The target is glutaredoxin 2 from Caballeronia, and its sequence is: MTEEGAPFVLYGRAWCHLCEDMRAELEPIAKRFGVGIQWIDIDEDPLLDARYNERVPVLMLDGIELCHYRLDRDAVHAALRQRRP

The starting nanobody, numbered sequentially like the target and not by an antibody scheme, is: EVQLVESGGGLVQAGESLRLSCAASGSTSNIAEMGWYRQPPGKQREGVAAILGGDVELYAESVKGRFAISKANAKNTVYLQMNSLRPEDTAVYYCKVYVNNKTYWGQGTQVTVSS

Predicted starting complex, target first:
């Protein structure tokens, strides 16, 4: 496997200011640490919509929720530092 | 690129069980979602069950308590255990994998439940 990993998962919706804001804040941090972000639009999957509905944006790293609504920069950095195989 | 291999479908009687499996191979680092959708005859495709990062399990209301999703970590394989099958569970079942910001679908496997 030669592709770069994308361990962040960001659940959001189209036309969501908070989702766009969180994504914009996360991208430079993710770039500095050399990791990618997976974006998932919950409106395209009824199972996800039922789970995350009014909670978006929700940020996960390695399957663990770090924050929702607004980016928690300290939580993100702490999680990235602990993320060593 | 990701390749999906589905198996496990068939014809069964109401009340019986089947287990579906779907193995993902290729560029599968950091799979965000593995799951199952189905398309009943003459109807739109609908979500059945999904397993997310952190092993969060999601189920459609119509299958809760009867179906169980699971995965084998080392094999990038997702399973759907379908118990207490009903004729309305008849459908083509599709594996879905979301990885690298792309959705991949299996070819589908027929499940037919007769009364």

All structures and binding changes here are computer predictions, not laboratory measurements.

Q: With tyrosine in place of Ala50 and tryptophan in place of Val56, both in CDR2, would the nanobody lose grip on the target?

A: Yes, its predicted grip loosens greatly. Ala50 only grazes target Leu47, and Val56 target Arg51. The mutant has no reliable pose, perhaps because two large rings cannot be accommodated here. The starting design remains our reference.

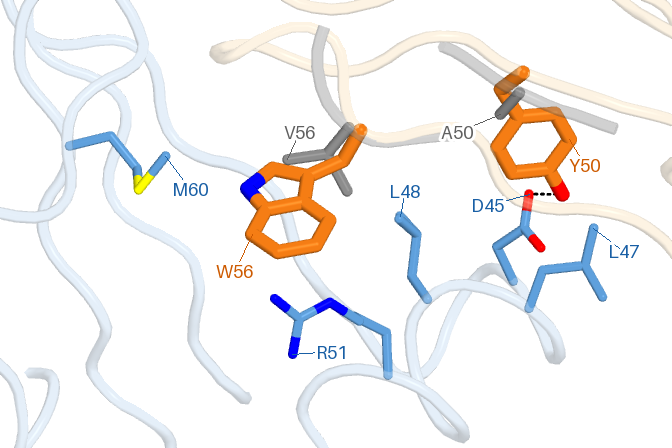
Tyr50 and Trp56 near target Leu47, Leu48 and Arg51, with old side chains gray, new ones orange and target residues blue. Only one of the repeated predictions is pictured each time, with dashes for its possible hydrogen bonds; the text goes by what most predictions agree on, which may be fewer bonds.

Q: Does a mutant with aspartate in place of Asn30 in CDR1 and phenylalanine in place of Leu58 in CDR2 retain less affinity than the reference?

A: Yes, far less is predicted, and its placement is uncertain. Asn30 hydrogen-bonds to the backbone of target Ala6, while Leu58 rests against target Leu47, Leu48 and Arg51. Aspartate lacks the amide's hydrogen-bond donor and phenylalanine is bulkier, so either could be responsible.

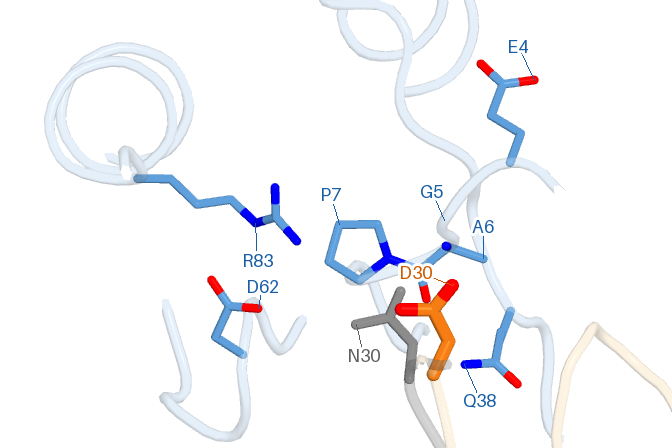
Asp30, overlaid on the reference pose, near target Ala6, Pro7 and Gln38.

Q: How should we classify the effect on binding of aspartate in place of Glu33 in CDR1 and tryptophan in place of Leu52 in CDR2?

A: Predicted binding is sharply decreased, with no dependable pose. Glu33 lies close to the like charge of target Asp45, and aspartate keeps that charge. Leu52 nestles against target Leu48 and Tyr52, where tryptophan may be too large.

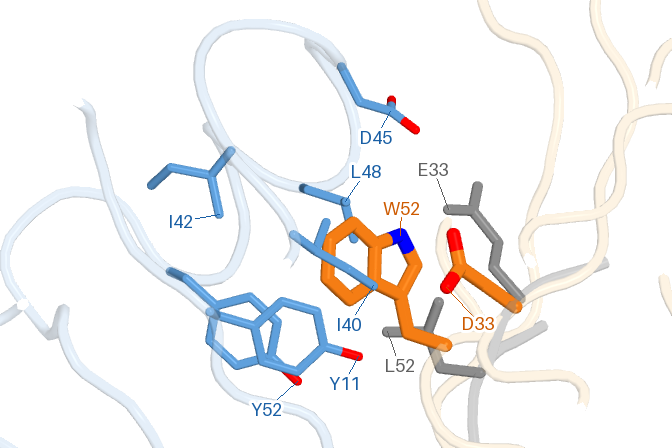
Asp33 and Trp52, overlaid on the reference pose, near target Asp45, Leu48 and Tyr52.

Q: Does binding get worse or better with methionine in place of Leu52 and serine in place of Val99 in CDR3?

A: Better, the prediction says. Flexible, nonpolar Met52 keeps target Leu48 and trades target Tyr52 for Tyr11. Ser99, like the valine, only brushes target Gln38. Elsewhere, the nanobody's Ala32 meets target Val9, its Tyr37 leans on target Asp45, and its Gly54 forms a backbone hydrogen bond with target Gly63, although Lys96 loses its salt bridge to target Asp45. We cannot divide the credit, and both mutations enter the reference.

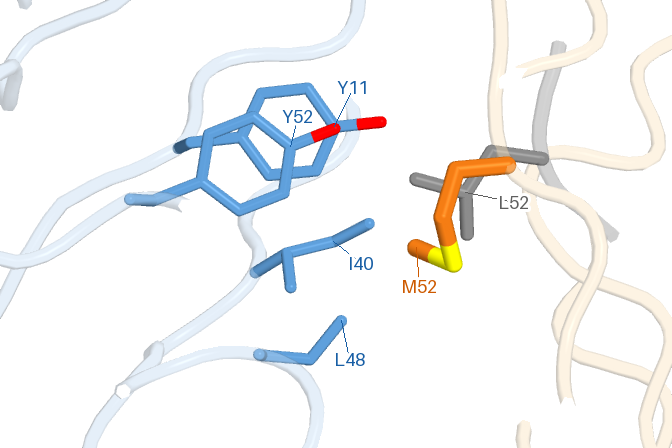
Met52 among target Tyr11, Ile40, Leu48 and Tyr52.

Q: With glutamine in place of Asn30 and glutamate in place of Leu58, does the mutant retain, exceed or fall short of the reference's binding?

A: It is predicted to fall far short, and cannot be placed with confidence. Asn30 lies against target Ala6 and bonds through its backbone to target Gln38, a fit that a longer amide may disturb. Glutamate puts a charge where leucine covers target Leu47 and Leu48, probably a cost even with the target's Arg51 nearby.

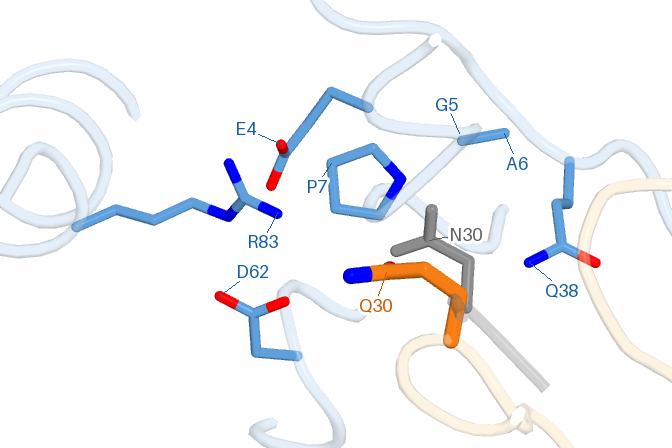
Gln30 near target Ala6, Pro7 and Gln38.

Q: Can glycine in place of Ala32 in CDR1, with tyrosine in place of Asn101 in CDR3, be regarded as beneficial?

A: No, the pair is predicted to be highly detrimental, leaving the pose unresolved. Glycine removes the methyl group that touches target Val9. Asn101 hydrogen-bonds to the backbone of target Ile37 and Trp39, a job suited to a small amide that can both donate and accept.

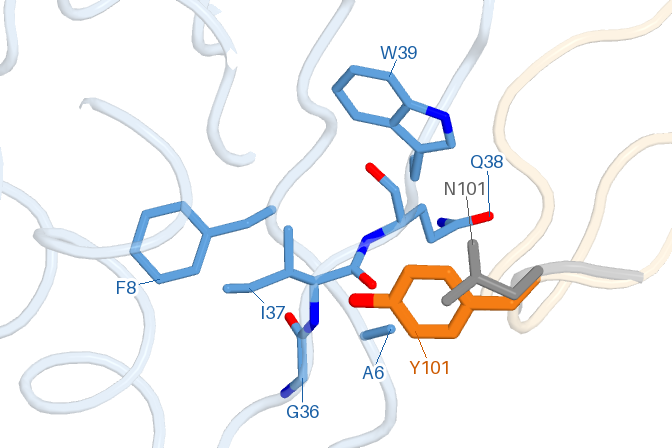
Tyr101, overlaid on the reference pose, beside target Ile37, Gln38 and Trp39.

Q: Would histidine in place of Gly54 in CDR2 and phenylalanine in place of Tyr98 in CDR3 loosen the nanobody's grip?

A: Yes, greatly, in the model. His54 keeps the backbone bond to target Gly63. Phe98 touches target Gln38 and Ile40 but, lacking a hydroxyl, loses tyrosine's hydrogen bond to the backbone of target Trp39. That loss may matter, and the return of the Lys96 salt bridge does not rescue the mutant.

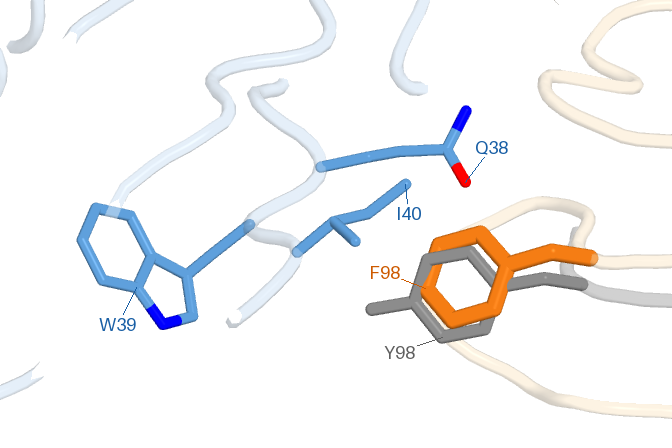
Phe98 beside target Gln38, Trp39 and Ile40.

Q: Does threonine in place of Met52, with glutamine in place of Asn100 in CDR3, leave less affinity than the reference has?

A: Yes, much less is expected, and no trustworthy pose emerges. Short, polar threonine probably cannot cover target Tyr11 and Leu48 as methionine does. Asn100 bonds to the backbone of target Ala6 and, through its own backbone, to target Gln38, and an extra methylene could misalign it.

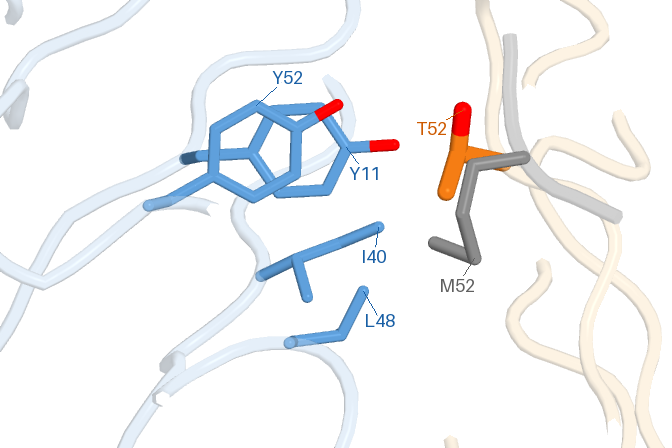
Thr52 near target Tyr11, Leu48 and Tyr52.

Q: Is binding increased, decreased or unchanged by asparagine in place of Gly54 and glycine in place of Asn101?

A: Greatly decreased, by prediction, with the binding position left in doubt. Gly101 has no side chain to bond with target Ile37 and Trp39. Gly54 meets target Gly63 backbone to backbone, and adding a side chain may strain the CDR2 loop.

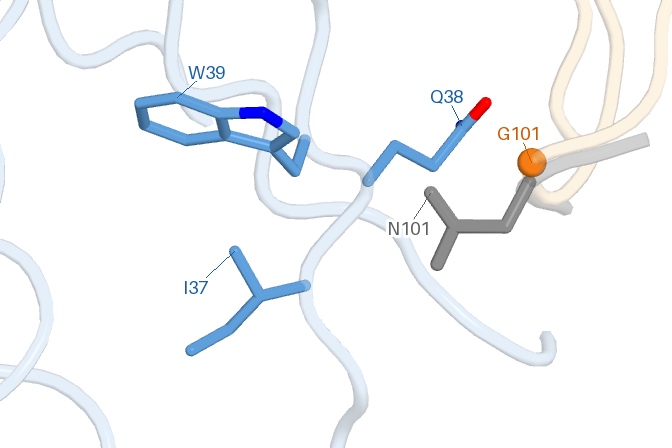
Gly101 beside target Ile37, Gln38 and Trp39.

Q: Do things get worse or better with glycine in place of Asn30 and alanine in place of Lys96 in CDR3?

A: Predicted binding is far worse, and the model settles on no pose. Glycine gives up the side chain lying against target Ala6. Lys96 hardly touches target Asp45 in this reference, but alanine removes a positive charge near that acid, which may still count.

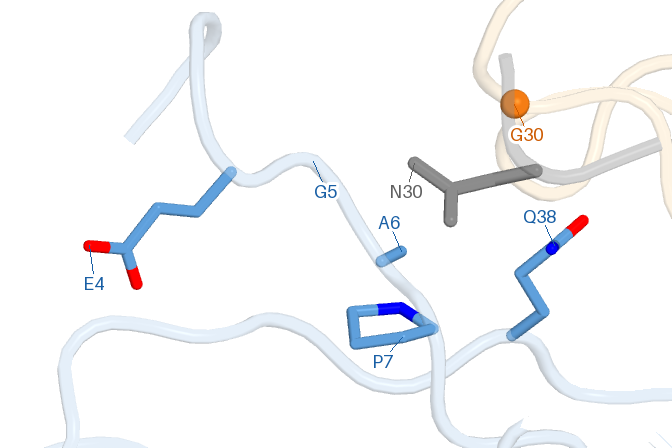
Gly30, overlaid on the reference pose, near target Gly5, Ala6 and Gln38.

Q: Does leucine in place of Glu33, with methionine in place of Gly53 in CDR2, retain, exceed or fall short of the reference's binding?

A: It is predicted to exceed it. Leu33 removes the negative charge beside target Asp45 and packs against target Leu48. Met53 reaches target Val9, Asp62 and Gly63, where glycine makes only glancing contacts. Relief of repulsion and added packing are both plausible causes. The nanobody's Asn30 gains a hydrogen bond to target Ala6 and its Tyr37 reaches target Leu47, while its Gly54, Asn100 and Asn101 each lose a hydrogen bond. Both mutations join the reference.

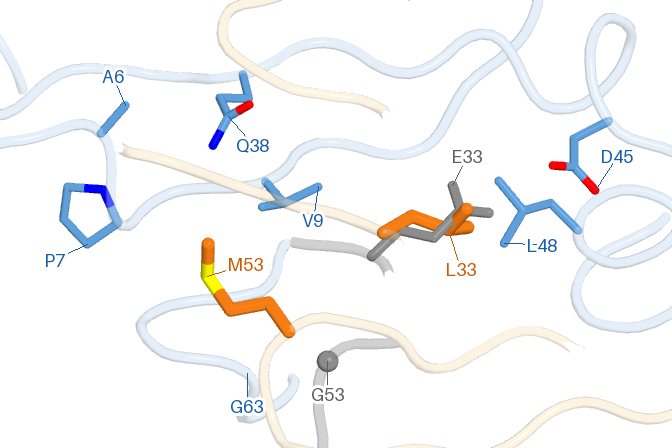
Leu33 and Met53 with target Val9, Asp45, Leu48 and Gly63.

Q: Is it beneficial to put glycine in place of Asn30 and isoleucine in place of Leu33?

A: No, it is predicted to be detrimental. Ile33 keeps target Leu48 and adds target Ile40. Gly30 preserves the backbone bond to target Gln38 but loses the packing on target Gly5 and Ala6 and the hydrogen bond to Ala6, making it the likelier cause.

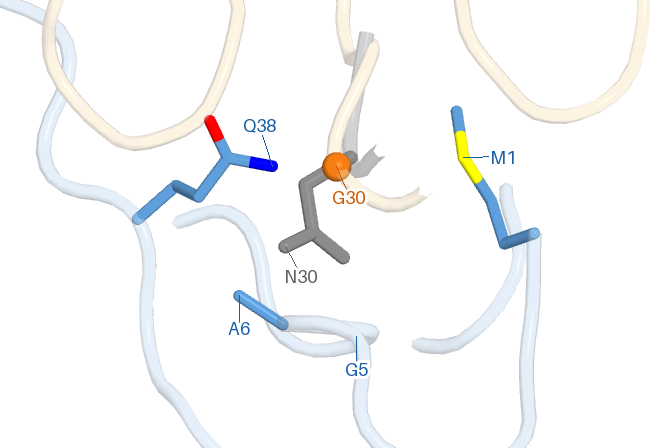
Gly30 near target Gly5, Ala6 and Gln38.

Q: Would the nanobody lose grip with arginine in place of Met52 and methionine in place of Tyr98?

A: Yes, its computed grip weakens severely, and no credible pose remains. Arginine brings a charge to the largely nonpolar patch of target Tyr11, Leu48 and Tyr52. Methionine might still touch target Ile40, but cannot supply tyrosine's hydrogen bond to target Trp39.

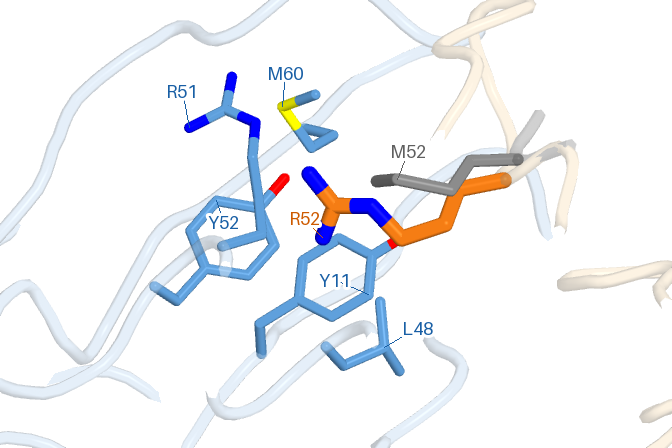
Arg52, overlaid on the reference pose, near target Tyr11, Leu48 and Tyr52.

Q: Does a mutant with valine in place of Leu58 and tryptophan in place of Tyr98 hold less affinity than the reference?

A: Yes, far less, as modelled. The shorter Val58 keeps target Arg51 but no longer reaches target Leu47. Trp98 stays against target Ile40 without bonding to target Trp39. Each loses a contact, so both may contribute.

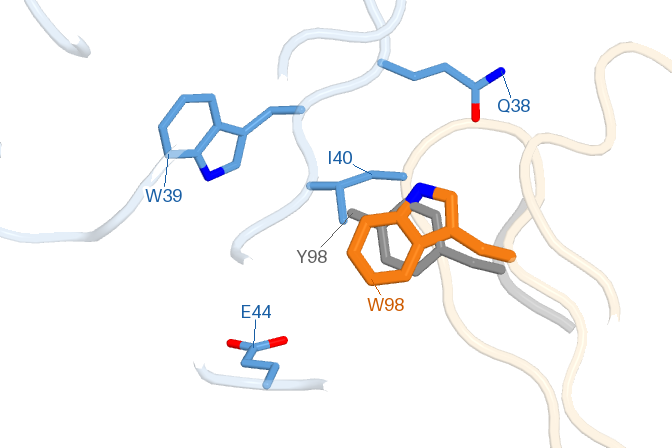
Trp98 beside target Gln38, Trp39 and Ile40.

Q: How would you classify the effect on binding of leucine in place of Met52 and leucine in place of Val56?

A: Predicted binding is increased. Leu52, the original residue, keeps target Leu48 but gives up target Tyr11 and Tyr52. Leu56 lightly touches target Arg51 and Tyr52, where valine has no steady contact. These contacts do not readily explain the gain. Both mutations are carried into the reference.

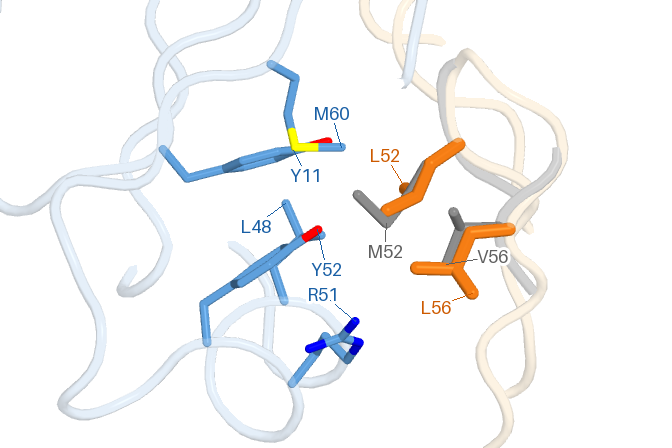
Leu52 and Leu56 near target Leu48, Arg51 and Tyr52.

Q: Is binding worse or better with phenylalanine in place of Leu52 and proline in place of Gly54?

A: Much worse, the model suggests. Phe52 still meets target Leu48, and Pro54 presses on target Asp62 and Gly63. However, the nanobody's Leu33 loses target Leu48 and its Met53 loses target Asp62, even as its Tyr37 gains target Pro46. The larger ring or the rigid proline may be displacing useful neighbors.

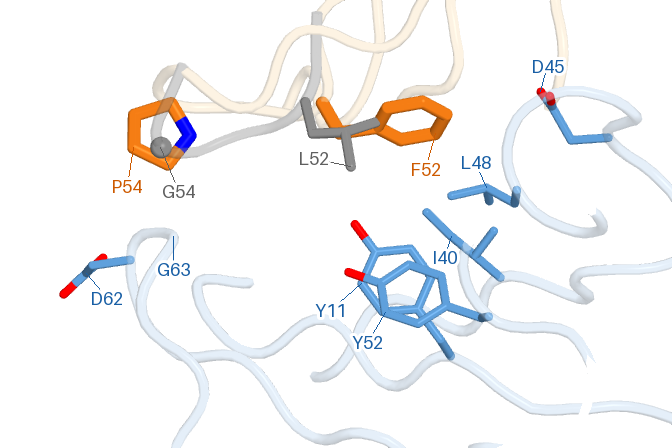
Phe52 and Pro54 with target Leu48, Asp62 and Gly63.

Q: With lysine in place of Leu52 and arginine in place of Lys96, is the reference's binding retained, exceeded or missed?

A: Missed by a wide margin in the prediction, with no convincing pose. Lys52 sets a charge against nonpolar target Leu48. In this reference Lys96 forms a salt bridge with target Asp45, and arginine keeps the charge but changes the shape. Position 52 seems the stronger suspect.

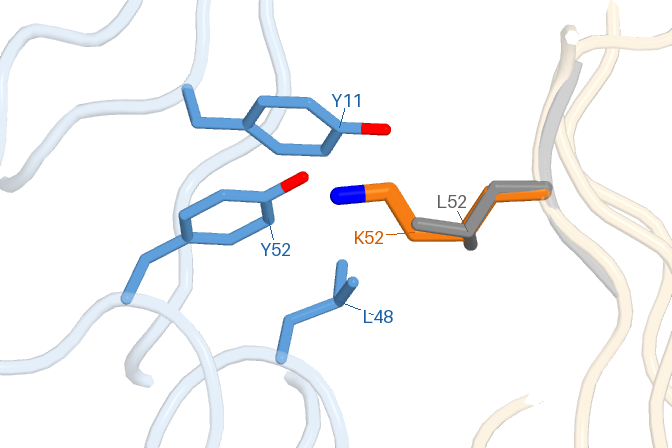
Lys52, overlaid on the reference pose, near target Tyr11, Leu48 and Tyr52.

Q: Can we regard threonine in place of Gly54 and leucine in place of Ser99 as helpful for engaging the target?

A: No, they are predicted to do great harm. Thr54 adds packing against target Met60 and Gly63, and Leu99 only skims target Gln38, as serine does. The nanobody's Met53 also gains target Gly63, but its Asn30 loses the hydrogen bond to target Ala6. These changes hardly account for so large a drop, though position 54 may need glycine's backbone freedom.

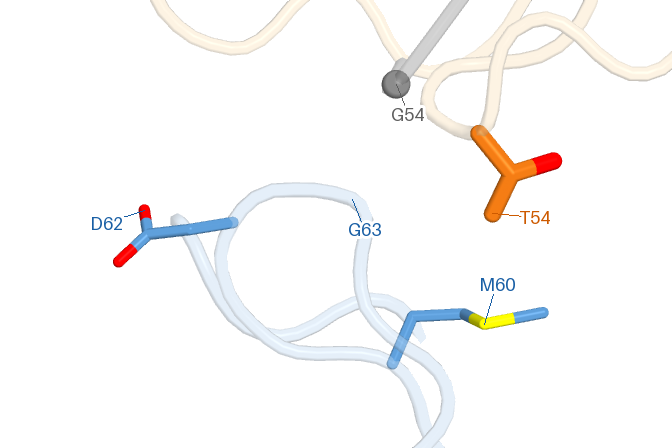
Thr54 beside target Met60, Asp62 and Gly63.

Q: Would valine in place of Asn30 and phenylalanine in place of Asn101 cost the nanobody its grip?

A: Yes, its predicted grip is far looser. Val30 keeps only target Gly5, losing the hydrogen bonds to target Ala6 and Gln38. Phe101 lies against target Ala6, Ile37 and Gln38 but forfeits the bonds to target Ile37 and Trp39. The nanobody's Asn100 also loses its bond to target Gln38. Nonpolar contact seems a poor substitute for this network.

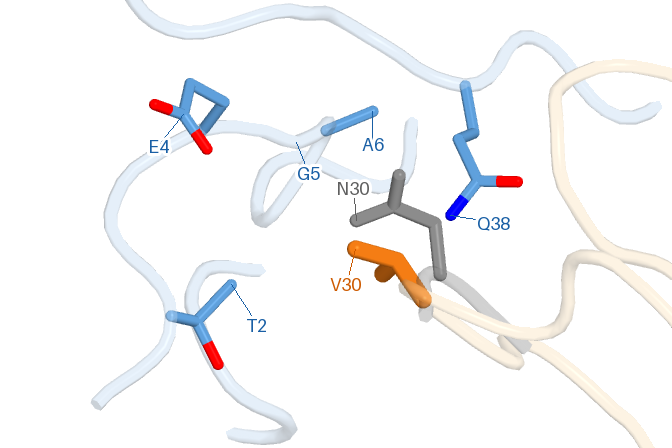
Val30 near target Gly5, Ala6 and Gln38.

The best design is the reference as it now stands, with leucine in place of Glu33, methionine in place of Gly53, leucine in place of Val56 and serine in place of Val99. Its modelled interface is confident, and it is predicted to bind far better than the start.

Its sequence is: EVQLVESGGGLVQAGESLRLSCAASGSTSNIALMGWYRQPPGKQREGVAAILMGDLELYAESVKGRFAISKANAKNTVYLQMNSLRPEDTAVYYCKVYSNNKTYWGQGTQVTVSS

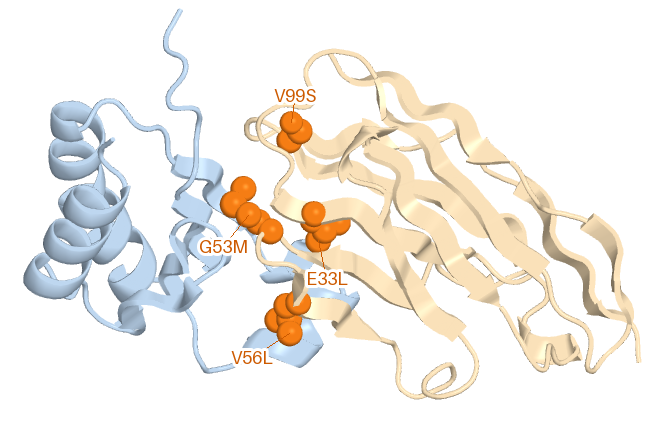
The final complex, with the target pale blue, the nanobody pale orange and side chains that differ from the start as orange spheres.

So what does this target want? Because mutations come in pairs, preferences at single positions are inferences. Along the target's strand from Ile37 to Ile40 and its loop at Ala6, the predictions favor precise hydrogen bonding, from asparagines at nanobody positions 30, 100 and 101 and tyrosine at 98. Against the helical target residues Leu47, Leu48 and Arg51, they favor medium-sized aliphatic side chains: leucine at 33 and 58, and leucine or methionine at 52, with leucine at 56 on the fringe. Methionine at 53 reaches target Val9 and Asp62, while the nanobody's Lys96 and framework Tyr37 pair with target Asp45.

The predictions argue against an acid at 33 beside target Asp45, charges or large rings at 52, any of the tested replacements for Gly54, and trading hydrogen bonds to the target's backbone for extra bulk.